User: The target is a toxin from the Terrabacteria group, possibly just one domain, and the binder is a nanobody, numbered sequentially along its chain.

Target: MYKLKPEPQFKKDYRQLKRVHPELINDLMQALEQLQINGIVNQEYQPHVLKNRGGNYNGHYEFHLLDGKVDILVIYMPHKTNPVIRLVRIGGHDELFHGSLN

Starting nanobody: QVQLQESGGGLVQPGGSLRLSCAASGFTFSQYRMYWVRQAPEKGLEWVSTIRSSGRIKYYKDSVKGRFTVSRDNAKNTLYLQMNSLKPEDAAQYYCAKSSGGGPPDRISPDSRGQGTQVTVSS

Predicted complex (target, then binder):
């Protein structure tokens, strides 16, 4: 079991997602459950580490919510040694990276 | 290497039932959302149903809601479609499909599908 620690901005992003794209909340909850149990999400979410074009989030982990008409990313950071995962951001590609990814 | 094998099609009367199966191999089936699509003669591929990797989130084309049930058995690498109250407009070649991409559950963008199984509905 991993402890999920949402950052303040993640909480704001979650409220915005629930208001603007309520159809994605069930998918988000399923993905967070997988993170909590396994520390990873299933491959359908396309999980990976941001290496080159993540801007301030280089070295963080991301995955994509599925089933939406828009591409919504979740950014998280596992602790190096403890079973703890910081939940960092939710948002669209351009919003999160200020156009640094194309 | 990805292999999908559909089975369970046949001839039924209107109002009848069929259960389709799809045996999967060559990939980690339990990690991917899966699709049922169909194609009638002289028509393009039509989305029927989508099921997420856990089997708990399911989507249906409006015209099949309440009649069709998608399910999966991740231990057996098998996808199912239970079709009840079949209508003539359901007659088609049915395919199971996989996609690695994101997007709406009703958008057909498969990177793999099987050879299909024929469903024929006639009085």

Reply: Every structure and shift in binding discussed here is a computational prediction, not an experimental observation.

User: What happens if the binder changes R to Q at position 33 and R to H at position 52?

Reply: This is predicted to weaken binding greatly. In the starting design, R33 in CDR1 forms a salt bridge with target D67, while R52 in CDR2 pairs with target D27, E44 and D67. The variant cannot be placed reliably, perhaps because shorter, largely neutral side chains serve this acidic patch poorly. The start remains the working design.

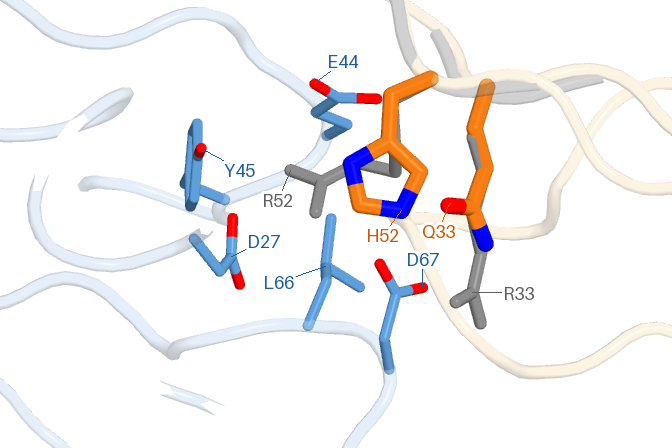
R to H at position 52 and R to Q at position 33, overlaid on the earlier pose, with old side chains gray, new ones orange and target D27, E44, Y45, L66 and D67 blue. Only one of the repeated predictions is pictured each time, with dashes for its possible hydrogen bonds; the discussion ignores those that don't recur across predictions.

User: What about R to E at position 52, R to K at 56 and G to S at 103?

Reply: That variant is expected to be a much weaker binder. No dependable pose emerges. Lysine could preserve binder R56's attraction to target E33, but glutamate at 52 would face acidic residues, making repulsion a plausible cause.

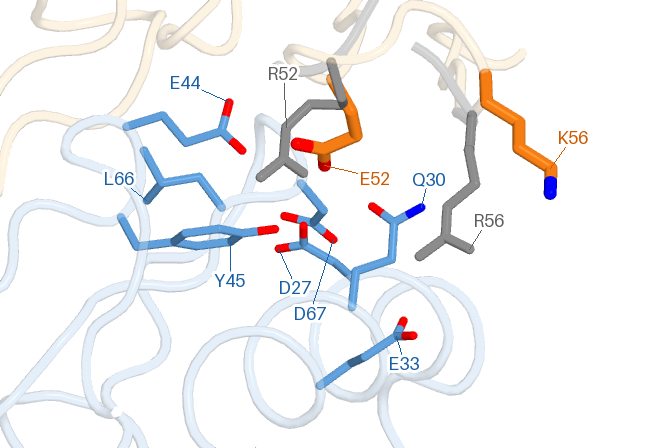
R to E at position 52 and R to K at 56, near target D27, Q30, E33, E44 and D67.

User: And S to I at position 53 with G to F at 103?

Reply: The pair is predicted to be strongly deleterious. Binder S53 hydrogen-bonds to target N42 and E44, which isoleucine's side chain cannot do, and G103 in CDR3 bonds backbone to backbone with target D67. Either change could be responsible, and the new arrangement is uncertain.

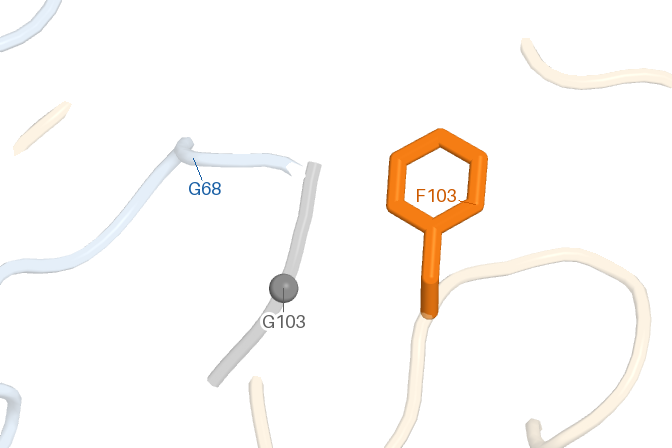
G to F at position 103, overlaid on the earlier pose near target G68.

User: How does R to Y at position 52 with S to N at 53 fare?

Reply: Predicted binding weakens sharply. Both replacements can hydrogen-bond, yet the binder finds no convincing placement. Polarity alone may not replace arginine's charge or serine's compact fit beside target E44.

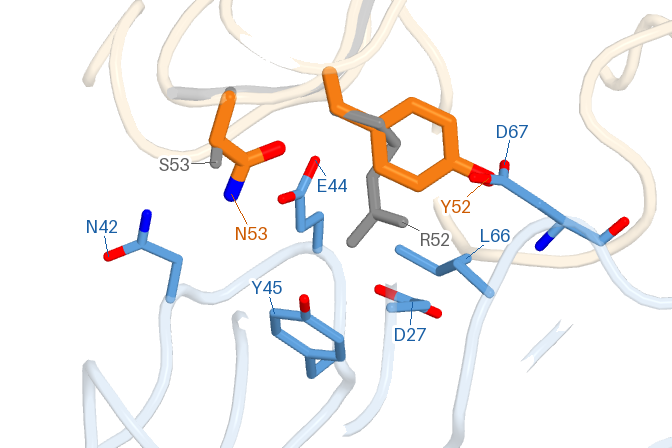
R to Y at position 52 and S to N at 53, overlaid on the earlier pose near target D27, N42, E44 and D67.

User: What about I to L at position 57 and G to A at 101?

Reply: These are predicted to strengthen binding, and both enter the working design. Binder I57 rests against target Q30, whereas leucine, branching farther from the backbone, also reaches N26 on that helix. Binder A101 only grazes target Q46. Elsewhere, binder S54 gains a hydrogen bond to target Q30, and G103's backbone bond shifts from target D67 to L66. Broader helix packing may explain the gain, though neither change is isolated.

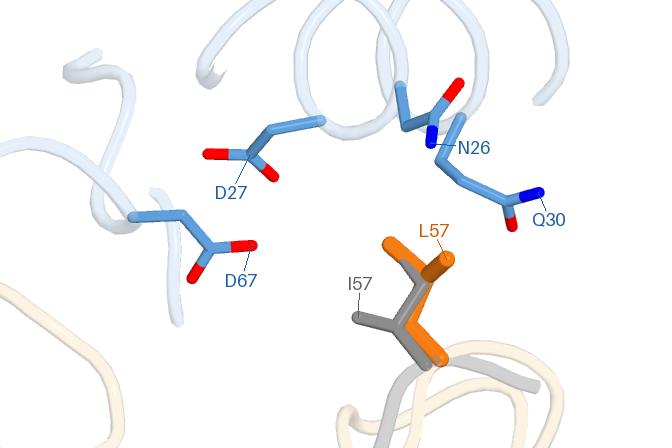
I to L at position 57, near target N26, D27, Q30 and D67.

User: And G to F at position 102 with G to A at 103?

Reply: Here the pair is predicted to be highly deleterious. Binder G102 skims target Q46 and L66, and G103 bonds to L66's backbone. This loop may struggle to accommodate larger residues, but there is no trustworthy pose to confirm that.

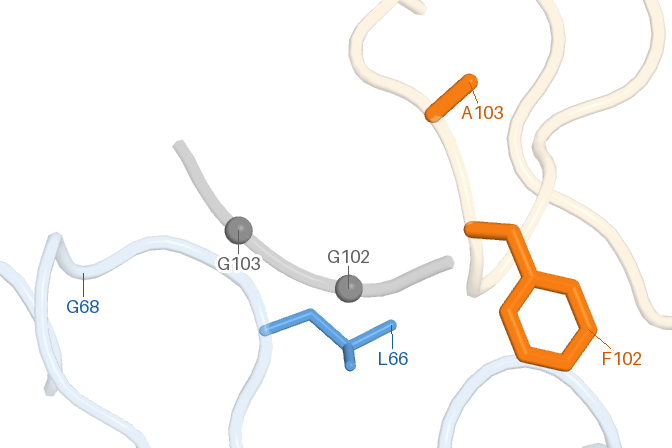
G to F at position 102 and G to A at 103, overlaid on the earlier pose near target L66 and G68.

User: What comes of R to A at position 33, A to G at 101 and P to K at 104?

Reply: This is expected to be a much stronger binder, and it becomes the working design. Binder A33 keeps the backbone bond to target E44 but gives up the salt bridge to D67. Where proline leaned on target G68 and K69, K104 makes backbone hydrogen bonds to D67 and G68. Unlike proline, lysine has a backbone NH and more freedom to turn, which may help the loop settle. Binder R52 also lets go of target D67, and Y59 moves its hydrogen bond from target D67 to D27. No single change can take the credit.

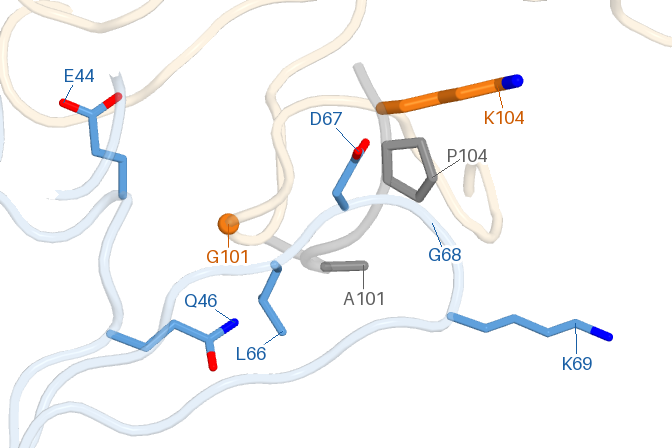
P to K at position 104 and A to G at 101, near target E44, Q46 and L66 through K69.

User: How about S to P at position 53, G to N at 103 and K to E at 104?

Reply: Together they are predicted to weaken binding severely. The pose is unresolved, but proline would remove hydrogen bonds to target N42 and E44, and glutamate would bring negative charge near target D67.

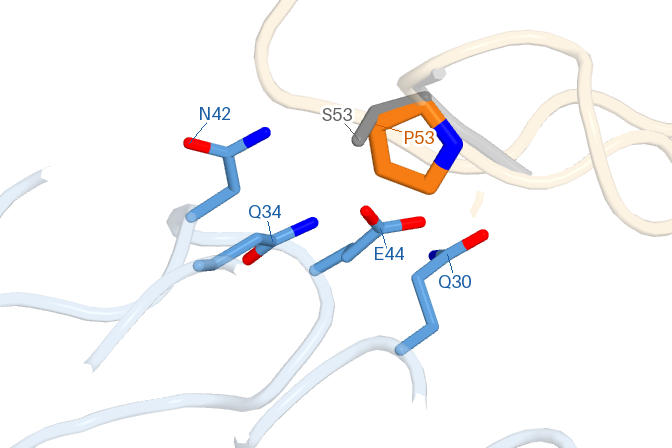
S to P at position 53, overlaid on the earlier pose near target Q30, Q34, N42 and E44.

User: And Y to W at position 32 with G to F at 102?

Reply: A weaker binder is expected. Tryptophan adds target E44 to tyrosine's contact with Q43, and phenylalanine lies against target L66, which glycine hardly reached. However, binder G103 and K104 lose backbone bonds to target L66 and D67 respectively, and binder R52 leaves target Y45. The added packing may not repay those losses.

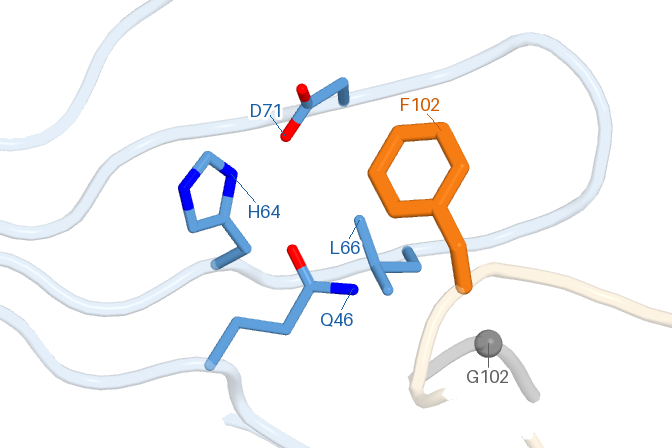
G to F at position 102, near target Q46, H64, L66 and D71.

User: What do G to F at position 102 and G to A at 103 do in the current working design?

Reply: Now they are predicted to be beneficial, and both are kept. Binder F102 spreads across target L66, D67 and G68, while A103 retains the backbone bond to L66 and adds contact with D67. Binder K104 gains a salt bridge to target D67, though A33 loses its bond to target E44. The same pair fared badly alongside binder R33, A101 and P104, so its value depends on the surrounding sequence.

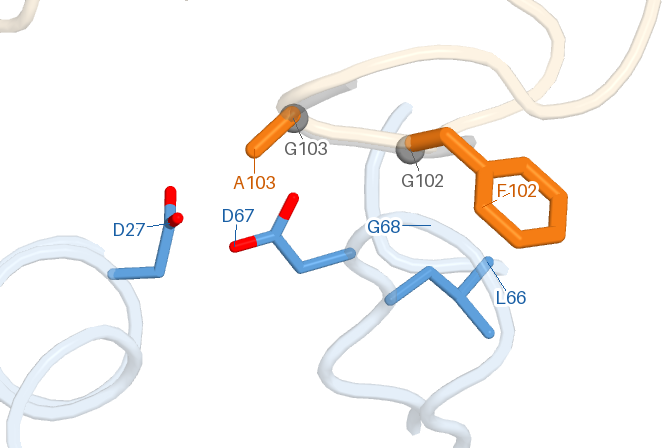
G to A at position 103 and G to F at 102, near target D27, L66, D67 and G68.

User: What about Y to W at position 32 and R to M at 52?

Reply: The prediction is strongly deleterious. Binder Y32 touches target Q43, and R52 forms salt bridges with target D27 and E44. Methionine is long but uncharged, which may be why no reliable complex emerges, although tryptophan could contribute.

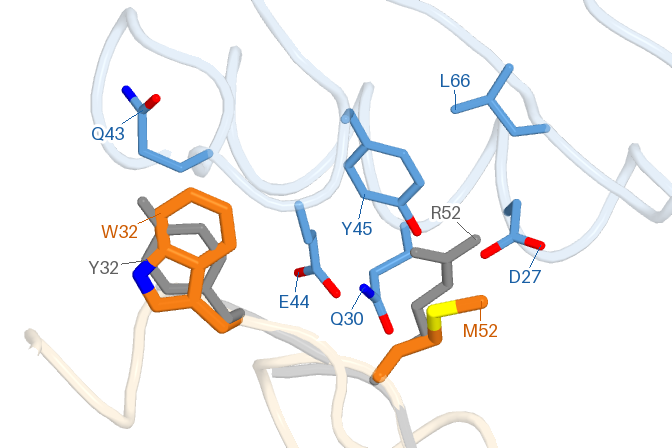
R to M at position 52 and Y to W at 32, overlaid on the earlier pose near target D27, Q43, E44 and Y45.

User: And Y to R at position 59 with G to F at 101?

Reply: Binding is predicted to weaken greatly. Binder Y59 hydrogen-bonds to target D27, and G101 brushes target E44 and L66. Losing that bond or crowding the loop could matter, but the variant's placement is too uncertain to tell.

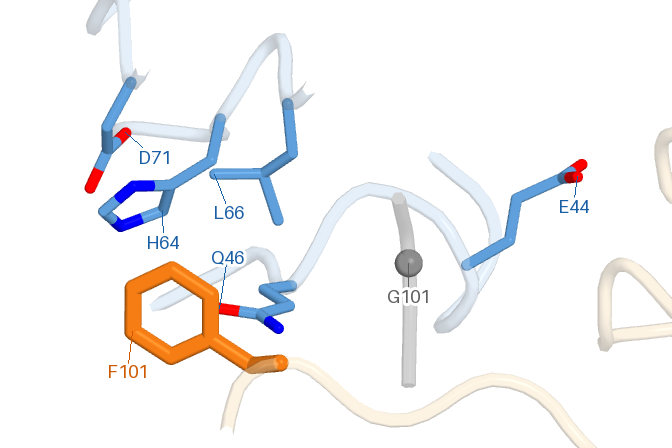
G to F at position 101, overlaid on the earlier pose near target E44, Q46, H64, L66 and D71.

User: How do Y to W at position 32, L to I at 57 and F to G at 102 fare?

Reply: They are predicted to weaken binding. Binder W32 gains a hydrogen bond to target Q43, but isoleucine loses leucine's contact with target D27, and glycine gives up the ring's coverage of target L66 through G68. Binder K104's salt bridge also disappears. These losses appear to outweigh the gains, which include binder A33's restored bond to target E44.

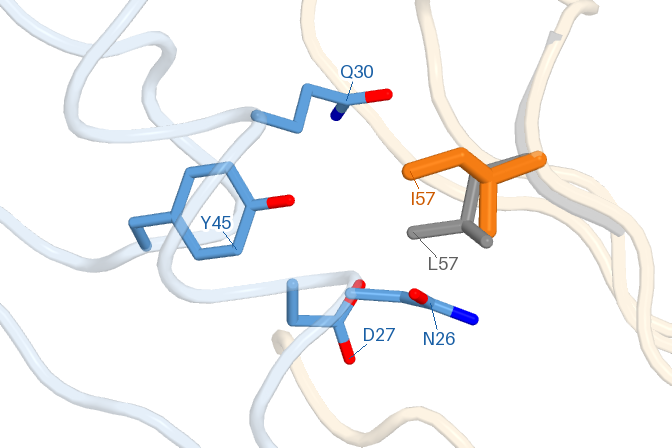
L to I at position 57, near target N26, Q30 and nearby D27 and Y45.

User: What about Q to V at position 31 and S to T at 54?

Reply: This variant is expected to be a far weaker binder. In the working design, Q31 hydrogen-bonds along target N42, Q43 and E44, and S54 bonds to target Q30. The variant sits differently, with V31 against the target's R53 and H93 and T54 lacking a consistent partner. Losing glutamine's amide may help dislodge CDR1.

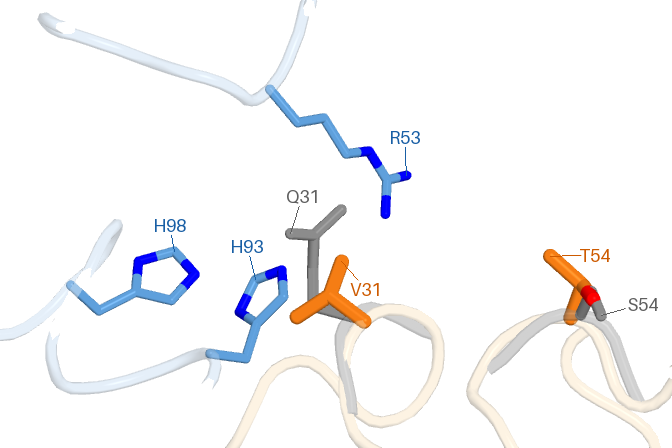
Q to V at position 31 and S to T at 54, with the old binder overlaid on the new pose near target R53, H93 and H98.

User: And L to K at position 57, G to M at 101 and A to N at 103?

Reply: That combination is predicted to be very deleterious. It puts a charge where binder L57 lies along the target helix and enlarges two small residues near target L66. Without a credible pose, these remain possible causes only.

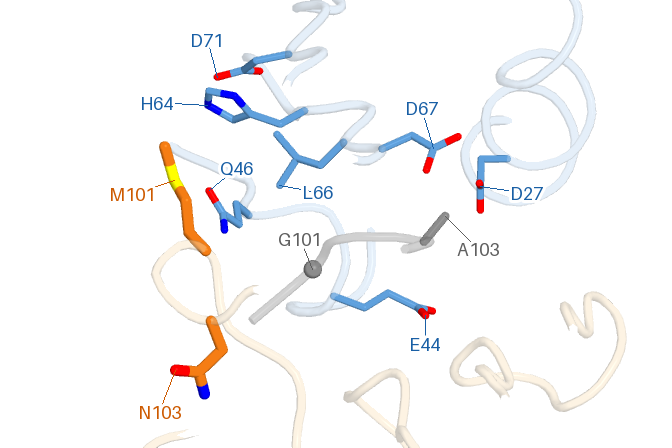
G to M at position 101 and A to N at 103, overlaid on the earlier pose near target E44, Q46, L66 and D67.

User: What happens with R to E at position 52 and F to L at 102?

Reply: Much weaker binding is predicted. The charge facing target D27 and E44 is reversed, and the aromatic ring over target L66 through G68 is removed. No clear binding mode results, and leucine's own effect cannot be separated.

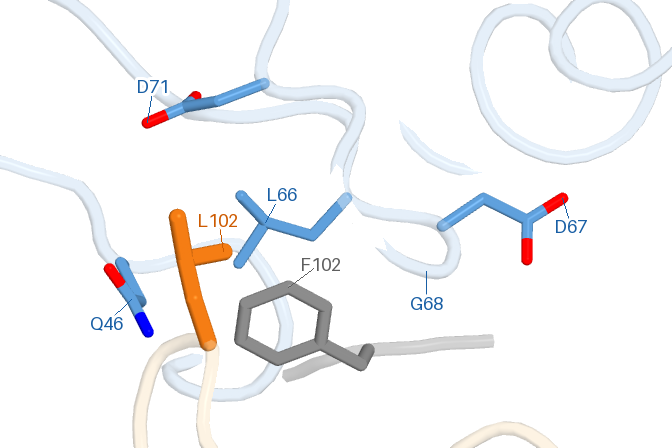
F to L at position 102, overlaid on the earlier pose near target L66, D67 and G68.

User: And R to D at position 52 with G to S at 101?

Reply: These are predicted to weaken binding drastically. The complex is poorly defined, but binder G101 has only glancing contacts, so the likelier cause is losing R52's salt bridges to target D27 and E44.

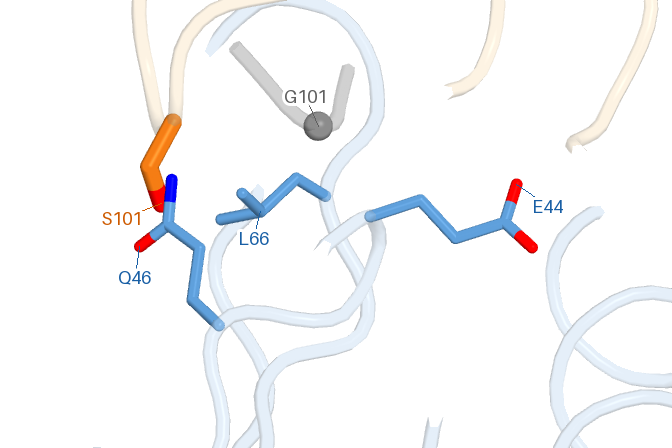
G to S at position 101, overlaid on the earlier pose near target E44, Q46 and L66.

User: How about S to M at position 53, R to D at 56 and L to I at 57?

Reply: A much weaker binder is expected. Methionine lacks serine's hydroxyl for target N42 and E44, and aspartate could repel target E33, arginine's former partner. Both explanations are inferences, since the variant has no dependable pose.

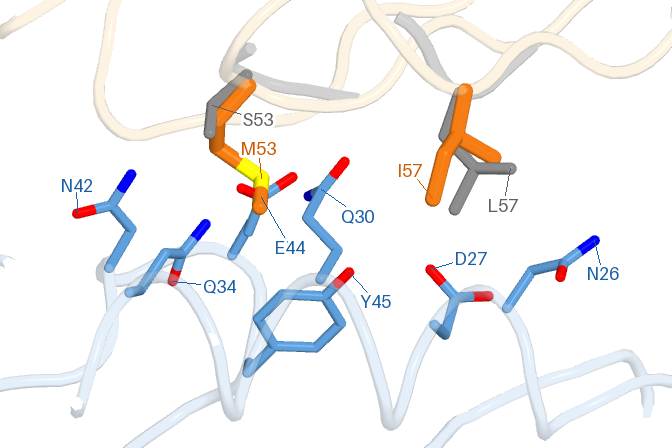
S to M at position 53 and L to I at 57, overlaid on the earlier pose near target N26, Q30, N42 and E44.

User: Which design comes out best overall?

Reply: It is the working design with R to A at position 33, I to L at 57, G to F at 102, G to A at 103 and P to K at 104. Its interface is modelled with confidence, and it is expected to be a much stronger binder than the start.

Its sequence: QVQLQESGGGLVQPGGSLRLSCAASGFTFSQYAMYWVRQAPEKGLEWVSTIRSSGRLKYYKDSVKGRFTVSRDNAKNTLYLQMNSLKPEDAAQYYCAKSSGFAKPDRISPDSRGQGTQVTVSS

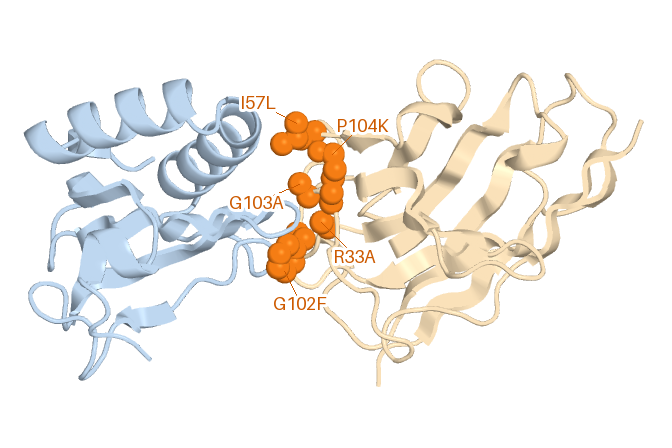
The whole final complex, with the target pale blue, the binder pale orange and side chains that differ from the start as orange spheres.

User: What does this target want from a binder?

Reply: The predictions favor positive charges placed against its acidic residues: binder R52 at target D27 and E44, R56 at target E33, and K104 at target D67. Not every salt bridge is needed, since the best design does without binder R33. The target loop from N42 to E44 suits hydrogen-bonding partners, namely binder Q31's amide and S53's small hydroxyl side chain. Along the target helix, binder L57 supplies packing while S54 and Y59 supply hydrogen bonds.

In CDR3, the favored combination is glycine at 101, an aromatic ring at 102, a small residue at 103 and lysine at 104, with backbone bonds to the target loop from L66 to G68. Binder D106 adds a salt bridge to target K69.

The predictions argue against replacing binder R52 or S53, adding bulk at 101, or placing tryptophan at 32. Every such variant has weaker predicted binding, although each also carries other changes. They also favor judging CDR3 changes in context, because the same pair can help in one background and hurt in another.